Shaping a nanobody against Dictyostelium glycoprotein 24A

The target, glycoprotein 24A of Dictyostelium discoideum, or possibly one domain of it: MVDLKITLVNEDGESTISGKGHPLPAPLIFPPIYIFRFTQYQTEGKLWDKNEFQIKSGKIEFDGEEYDIPESKGTWSKDDEENAIDVNLHLFRPPEKFFPKN

The starting nanobody: QVQLQESGGGLVQAGGSLRLSCAASGTVSRIILMGWYRQAPGKEREFVATIFNNGLAFYADSVKGRFTISRDNAKNTVYLQMNSLKPEDTAVYYCAVLVIIRGDNPRLNDYWGQGTQVTVSS

Backbone model:
Amino acid sequence: MVDLKITLVNEDGESTISGKGHPLPAPLIFPPIYIFRFTQYQTEGKLWDKNEFQIKSGKIEFDGEEYDIPESKGTWSKDDEENAIDVNLHLFRPPEKFFPKN
Amino acid sequence: QVQLQESGGGLVQAGGSLRLSCAASGTVSRIILMGWYRQAPGKEREFVATIFNNGLAFYADSVKGRFTISRDNAKNTVYLQMNSLKPEDTAVYYCAVLVIIRGDNPRLNDYWGQGTQVTVSS
């Protein structure tokens, strides 16, 4: 089941990851880092060849909702125990509609 | 549950260096991010540096180029090497971790140390 898709554009073109999505609300006081955990995922594009990346633009699609990603930075990492990928985005404006308000 | 113990704080002259350590114990296999925050008297706690379990690090602009975060995964310990210290770096420094709760409904929990004082004299 695919309910989360992130599309990212950089110098190398467009890259995507899609799968079963888990936006993770961060309780710590961080710089604005938003973590999206993917299970049962597919990746396309060259952006995933690097652990750290610059983002010119992009889009998050979750459960029928959209959020446009501004110019930003991101990282990703793999959780081998659950065969999952965490995508970490540094966003000025939080994508509040993907995270519980209270 | 995760317990954090900071060490390495103290008093140092401007231009000097300190190295902070934070050892994590307990349920440490689920730590995905470790970091340092600081709080000066009368100010809000502020971000200093974080490091992901894959080794990628992020820094506040005010410390970039002077501070280096690193981790020893075998010891579950994060370090903050602070060089070229300035009086404005004076604060209580807190170690913090984000722990993932795995499963069908994953979430994040945070854990904090009790802090270690860093004082930089002019």

The site spans target strands and loops, with a hydrophobic stretch around Leu24 to Ile35, a polar patch around Thr75 and Ser77, and a charged area where Arg37 lies near Asp79, Glu81 and Glu82. Numbering is sequential along each chain and follows no antibody scheme. All structures are computed, and every verdict on binding comes from a prediction about the interface, not from a measurement. Each step changes the baseline, the best design so far.

Problem: What does P106H do in the binder's CDR3?

Solution: It comes out far behind in the prediction. Pro106 rests against the target's His22, Leu24 and Arg37, whereas the histidine variant cannot be placed reliably. Proline's compact ring probably both fits this spot and steadies the loop, which a larger, polar histidine would not do.

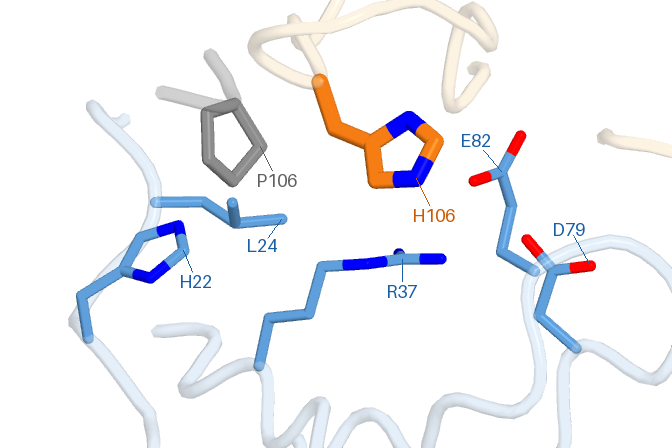
P106H near the target's His22, Leu24 and Arg37, with the old side chain gray, the new one orange and target residues blue. Only one of the repeated predictions is pictured each time, with dashes for its possible hydrogen bonds; some don't hold up in repeat predictions, and the text doesn't count them.

Problem: How do L98I and G103A fare together in CDR3?

Solution: The pair falls far behind in the prediction. Leu98 lies against the target's Pro27 and Phe30, and the backbone of Gly103 hydrogen-bonds to target Glu82. The variant has no dependable binding mode. Isoleucine branches closer to the backbone and alanine restricts the turns a loop can make, so either could be responsible.

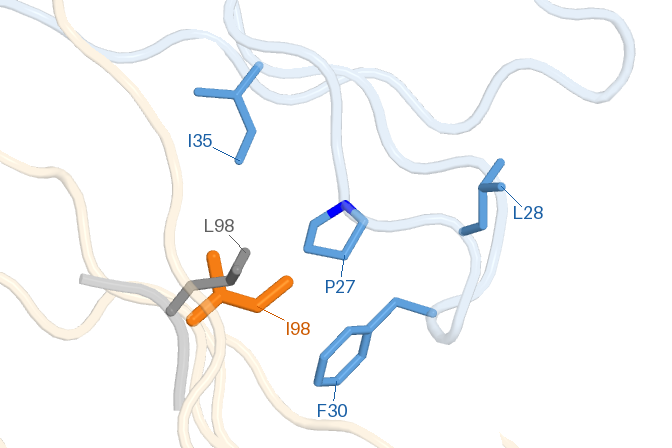
L98I beside the target's Pro27, Leu28, Phe30 and Ile35.

Problem: What follows from R102Y, also in CDR3?

Solution: The prediction puts it behind. Arg102 forms salt bridges with the target's Asp79 and Glu81, despite the like charge of target Arg37 nearby. Tyrosine hydrogen-bonds to Asp79 and touches Glu82, but the salt bridges disappear, as does the bond from binder Gly103 to Glu82. New contacts around target Pro31 to Ile33 apparently do not compensate, suggesting that this acidic patch prefers a positive partner.

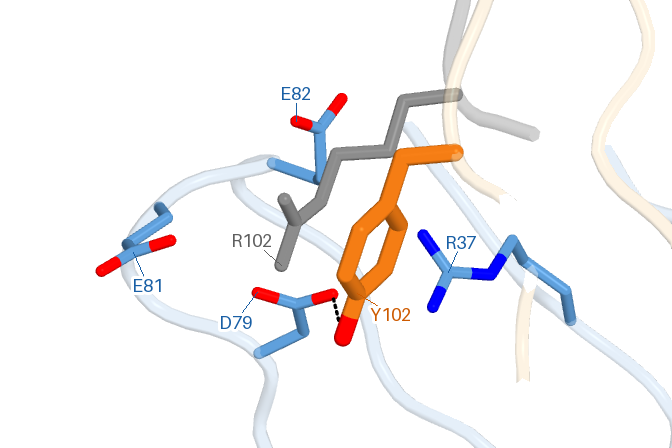
R102Y with the target's Arg37, Asp79, Glu81 and Glu82.

Problem: Does L33N in CDR1 make a difference?

Solution: It comes out about level in the prediction and is not kept. Leu33 touches the target's Phe30, while asparagine finds no lasting partner. Binder Phe58 also trades target His90 for Lys73. The leucine contact seems dispensable, perhaps because other binder residues also cover Phe30.

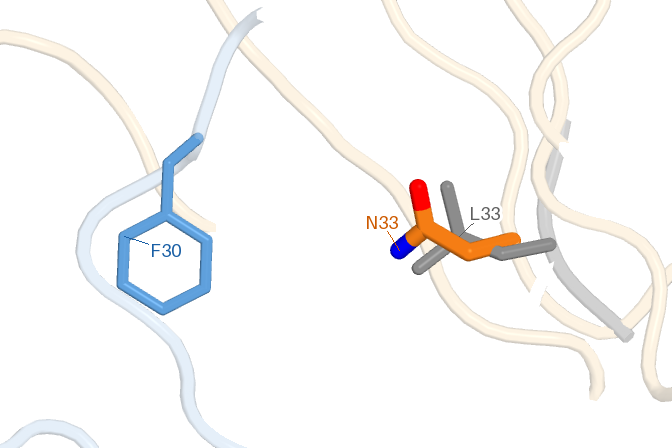
L33N next to the target's Phe30.

Problem: What happens with G103R and L108A in CDR3?

Solution: This variant lands behind in the prediction. In the baseline, Gly103 bonds through its backbone to target Glu82, and Leu108 covers the target's Leu24, Ala26 and Pro27. The variant's placement is uncertain. Alanine offers less hydrophobic surface and arginine may strain the loop, but their effects cannot be separated.

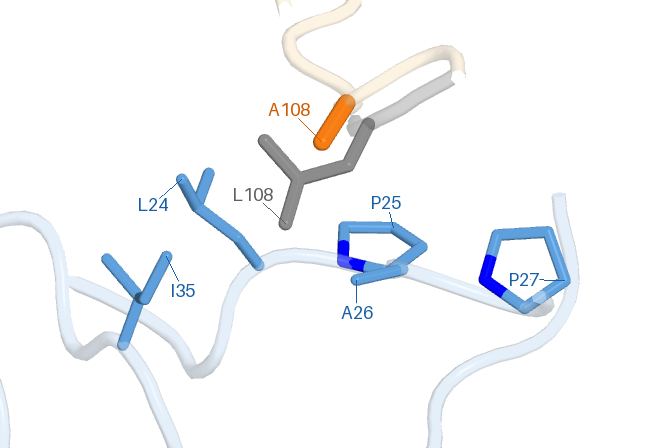
L108A facing the target's Leu24, Pro25, Ala26, Pro27 and Ile35.

Problem: How does I100L in CDR3 compare?

Solution: It comes out ahead in the prediction and becomes the baseline. Leucine meets the same target residues as isoleucine, Leu24 and Arg37. The gains appear in CDR1, where Arg30 hydrogen-bonds to target Ser77, and Ile32 and Leu33 reach the target's Ile35 and Ile33, respectively. Moving the side chain's branch outward may let the neighboring loop settle closer while preserving the hydrophobic contact.

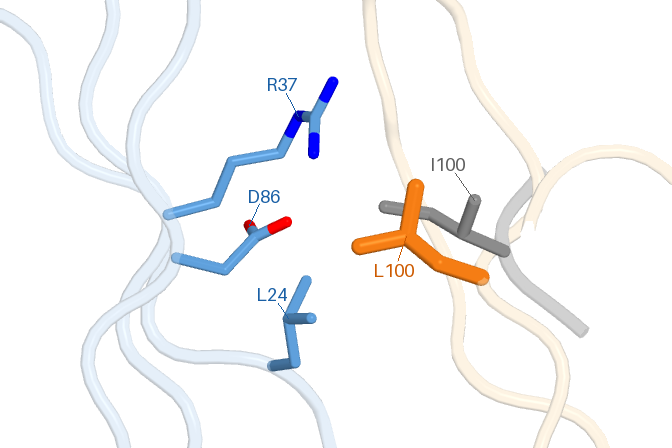
I100L with the target's Leu24, Arg37 and Asp86.

Problem: What is the effect of R30Y in CDR1?

Solution: The prediction shows little difference, so the baseline stays. Arg30 hydrogen-bonds to target Ser77, forms a salt bridge with Asp86 and touches Asp79, but sits near the positive Arg37. Tyrosine keeps only the Asp79 contact, and a few contacts elsewhere lapse. Relief from charge repulsion may offset the lost bonds.

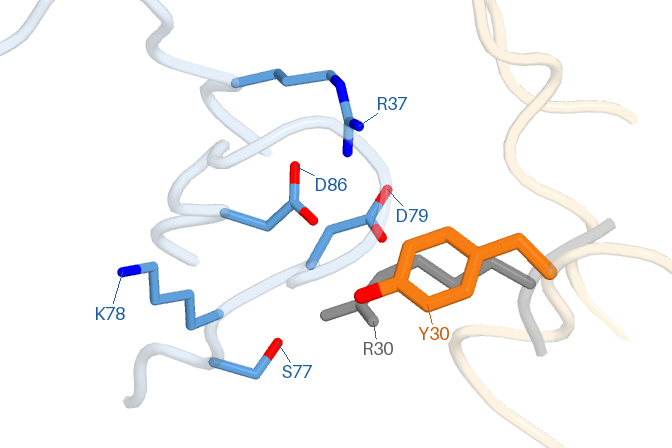
R30Y among the target's Arg37, Ser77, Lys78, Asp79 and Asp86.

Problem: What does F52Y bring to CDR2?

Solution: It draws level in the prediction and is set aside. Phe52 lies against the target's Ile33, Thr75, Asn88 and His90. Tyrosine adds a hydrogen bond to His90 and loses touch with Ile33. This looks like an even trade, with either aromatic ring suiting the partly polar surface.

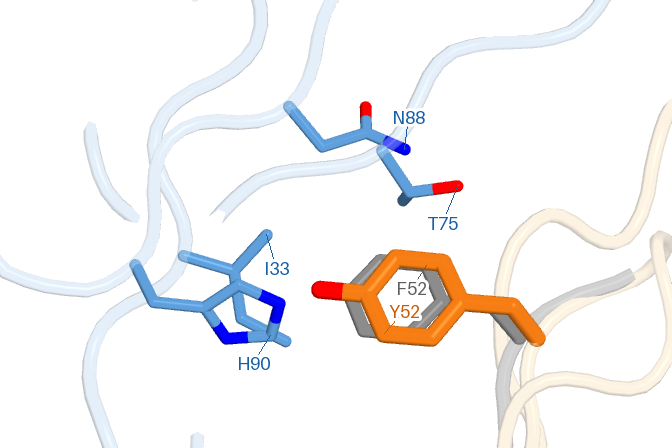
F52Y beside the target's Ile33, Thr75, Asn88 and His90.

Problem: Where does L108P in CDR3 leave the design?

Solution: It ends up far behind in the prediction. Leu108 now sits against the target's Leu24 and Ile35, and with proline the model finds no convincing complex. Proline has less reach and constrains the backbone, so it could spoil both the hydrophobic fit and the loop's shape.

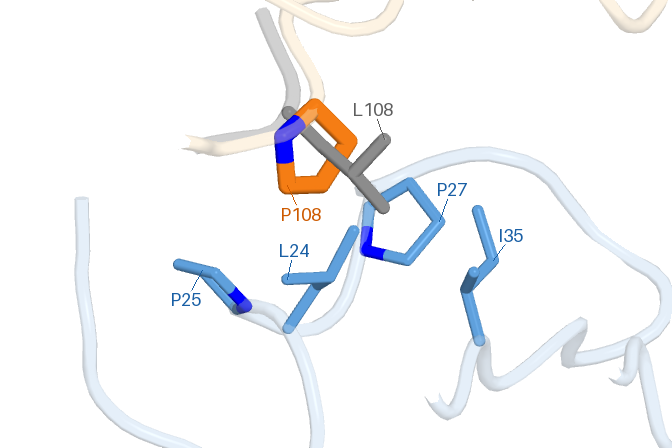
L108P near the target's Leu24, Pro25, Pro27 and Ile35.

Problem: What comes of G103D in CDR3?

Solution: The prediction places it far behind. Glycine's backbone bond to target Glu82 goes, and aspartate makes no stable contact. Binder Arg30 loses its hold on the target's Ser77, Asp79 and Asp86, although Arg102 gains a salt bridge to Glu82 and Leu108 a backbone bond to target Pro25. An acid may be unwelcome near this acidic loop. Since the alanine and arginine variants also trail, albeit with other changes, the turn may simply need glycine's flexibility.

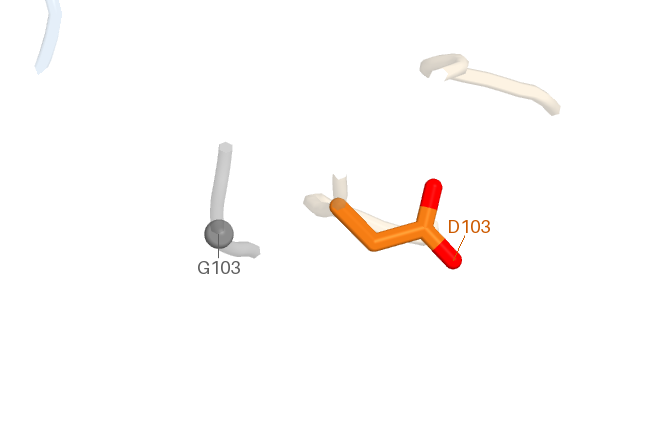
G103D, with the old binder laid onto the new pose and no target residue close enough to draw.

Problem: How do L100E and P106Q work together in CDR3?

Solution: They come out far behind in the prediction. Leu100 and Pro106 both lean on the target's Leu24 and Arg37. Glutamate instead forms a salt bridge with Arg37 while approaching the like-charged Asp79, and glutamine hydrogen-bonds to target His22. The binder shifts, and its Arg30 leaves Ser77, Asp79 and Asp86 for Glu81. The new polar bonds seem a poor substitute for covering Leu24, though neither change can be blamed alone.

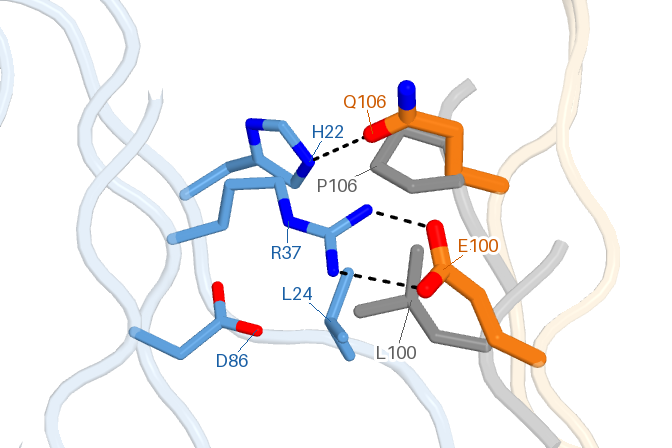
P106Q and L100E with the target's His22, Leu24, Arg37 and Asp86.

Problem: What about R30Y in CDR1 combined with L56V in CDR2?

Solution: The pair moves ahead in the prediction, and both changes join I100L in the baseline. Tyr30 again keeps only the contact with target Asp79. Val56 retains leucine's contacts with the target's Glu52 and Thr75 and adds Asn51. Binder Asn54 gains contact with target Ser77 but loses a hydrogen bond to the backbone of Asn51, and binder Lys64 nears the like-charged target Lys73. The shorter valine may seat CDR2 more snugly. As R30Y alone is level, the gain probably comes from L56V or from the combination.

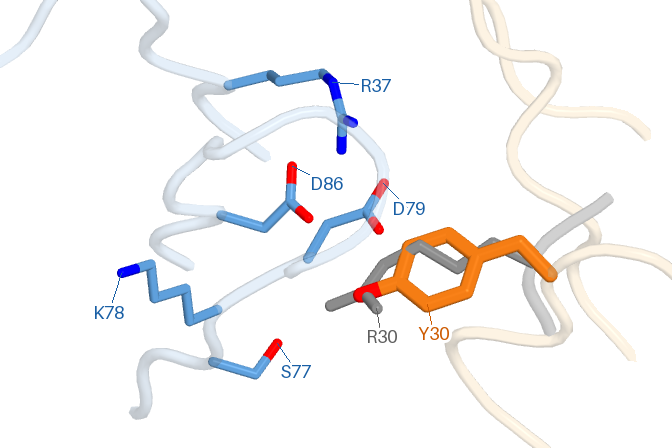
R30Y with the target's Arg37, Ser77, Lys78, Asp79 and Asp86.

Problem: Do V28I and S29F in CDR1 alter the picture?

Solution: The variant keeps pace with the baseline in the prediction and is not adopted. Neither position engages the target consistently, before or after, so the added hydrophobic bulk apparently has nothing to meet. Binder Trp112 loses contact with target Ile29 at no evident cost.

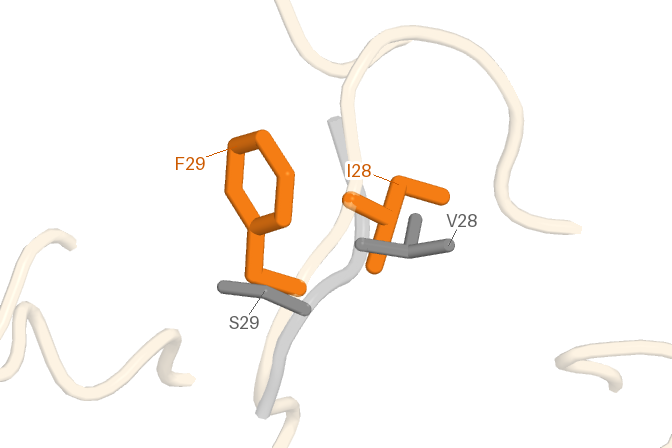
V28I and S29F, with no target residue close enough to draw.

Problem: What does S29F do by itself?

Solution: It too is level in the prediction and is left out. Neither serine nor phenylalanine holds a target contact, which fits a position outside the interface. Binder Leu98 slips away from target Ala26 without a clear effect.

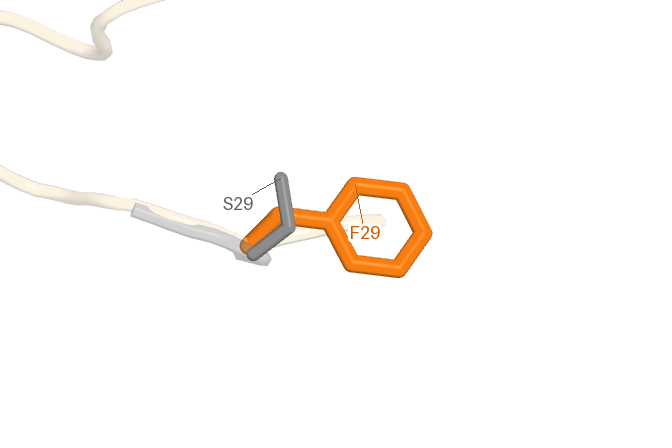
S29F, with no target residue near enough to show.

Problem: How do N54D in CDR2 and L100R in CDR3 fare?

Solution: Together they drop far behind in the prediction. Asn54 hydrogen-bonds to the target's Thr75 and the backbone of Trp76, while Leu100 rests on target Leu24 and Arg37. No trustworthy arrangement emerges for the variant. Aspartate lacks asparagine's side-chain hydrogen-bond donor, and arginine would bring positive charge up to Arg37, so either might account for the loss.

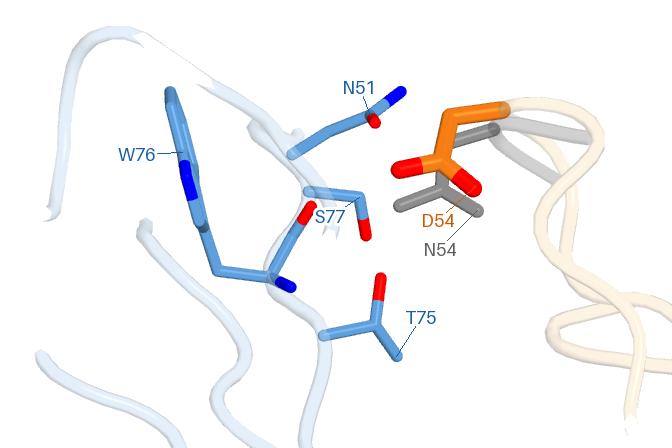
N54D near the target's Asn51, Thr75, Trp76 and Ser77, with the variant laid onto the earlier design's pose.

Problem: Does N109S in CDR3 matter?

Solution: The prediction is essentially unchanged, and the baseline stands. Neither asparagine nor serine makes a persistent target contact, so swapping these small polar residues probably leaves the interface undisturbed.

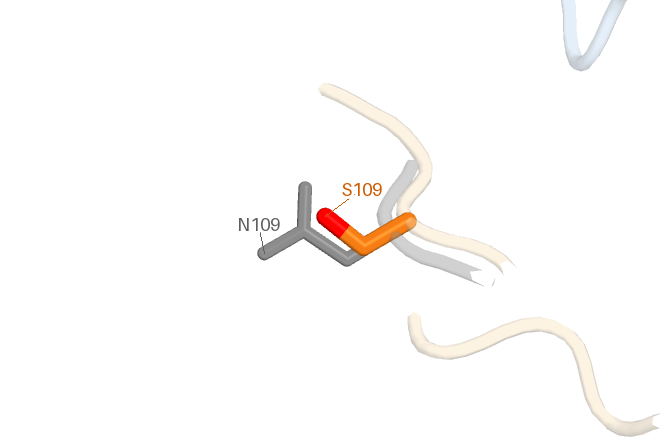
N109S, with no target residue close enough to draw.

The best design overall carries R30Y, L56V and I100L. It comes out far ahead of the start in the prediction, with a confidently modelled interface.

Its sequence: QVQLQESGGGLVQAGGSLRLSCAASGTVSYIILMGWYRQAPGKEREFVATIFNNGVAFYADSVKGRFTISRDNAKNTVYLQMNSLKPEDTAVYYCAVLVLIRGDNPRLNDYWGQGTQVTVSS

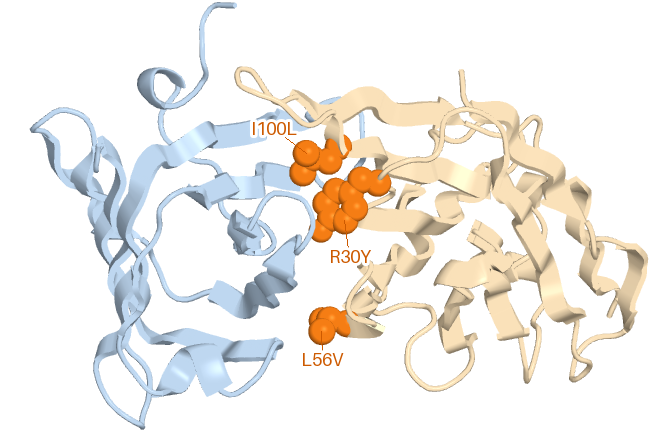
The final complex, with the target pale blue, the binder pale orange and the side chains that differ from the start as orange spheres.

What does this target want from a binder? The predictions favor a CDR3 that covers the target's Leu24 and its neighbors with nonpolar side chains: Leu100, Pro106 and Leu108. Binder Leu98 and the framework's Tyr37 and Trp112 extend that cover toward target Ile29. At the acidic loop, they favor a positive Arg102 for the target's Asp79 and Glu81, followed by a flexible Gly103 whose backbone reaches Glu82.

In CDR2, the favored arrangement has an aromatic ring at 52, Asn54 bonding to the target's Thr75 and Trp76, and a compact valine at 56, tested only alongside Tyr30. Binder positions 28, 29, 30, 33 and 109 tolerate the substitutions tried.

The predictions argue against replacing Pro106, Gly103 or Arg102, and against proline at 108. Charge at 100, aspartate at 54, isoleucine at 98 and alanine at 108 are also suspect, though each appears only in a pair. A new hydrogen bond or salt bridge is no assurance of better predicted binding, especially when it costs hydrophobic contact.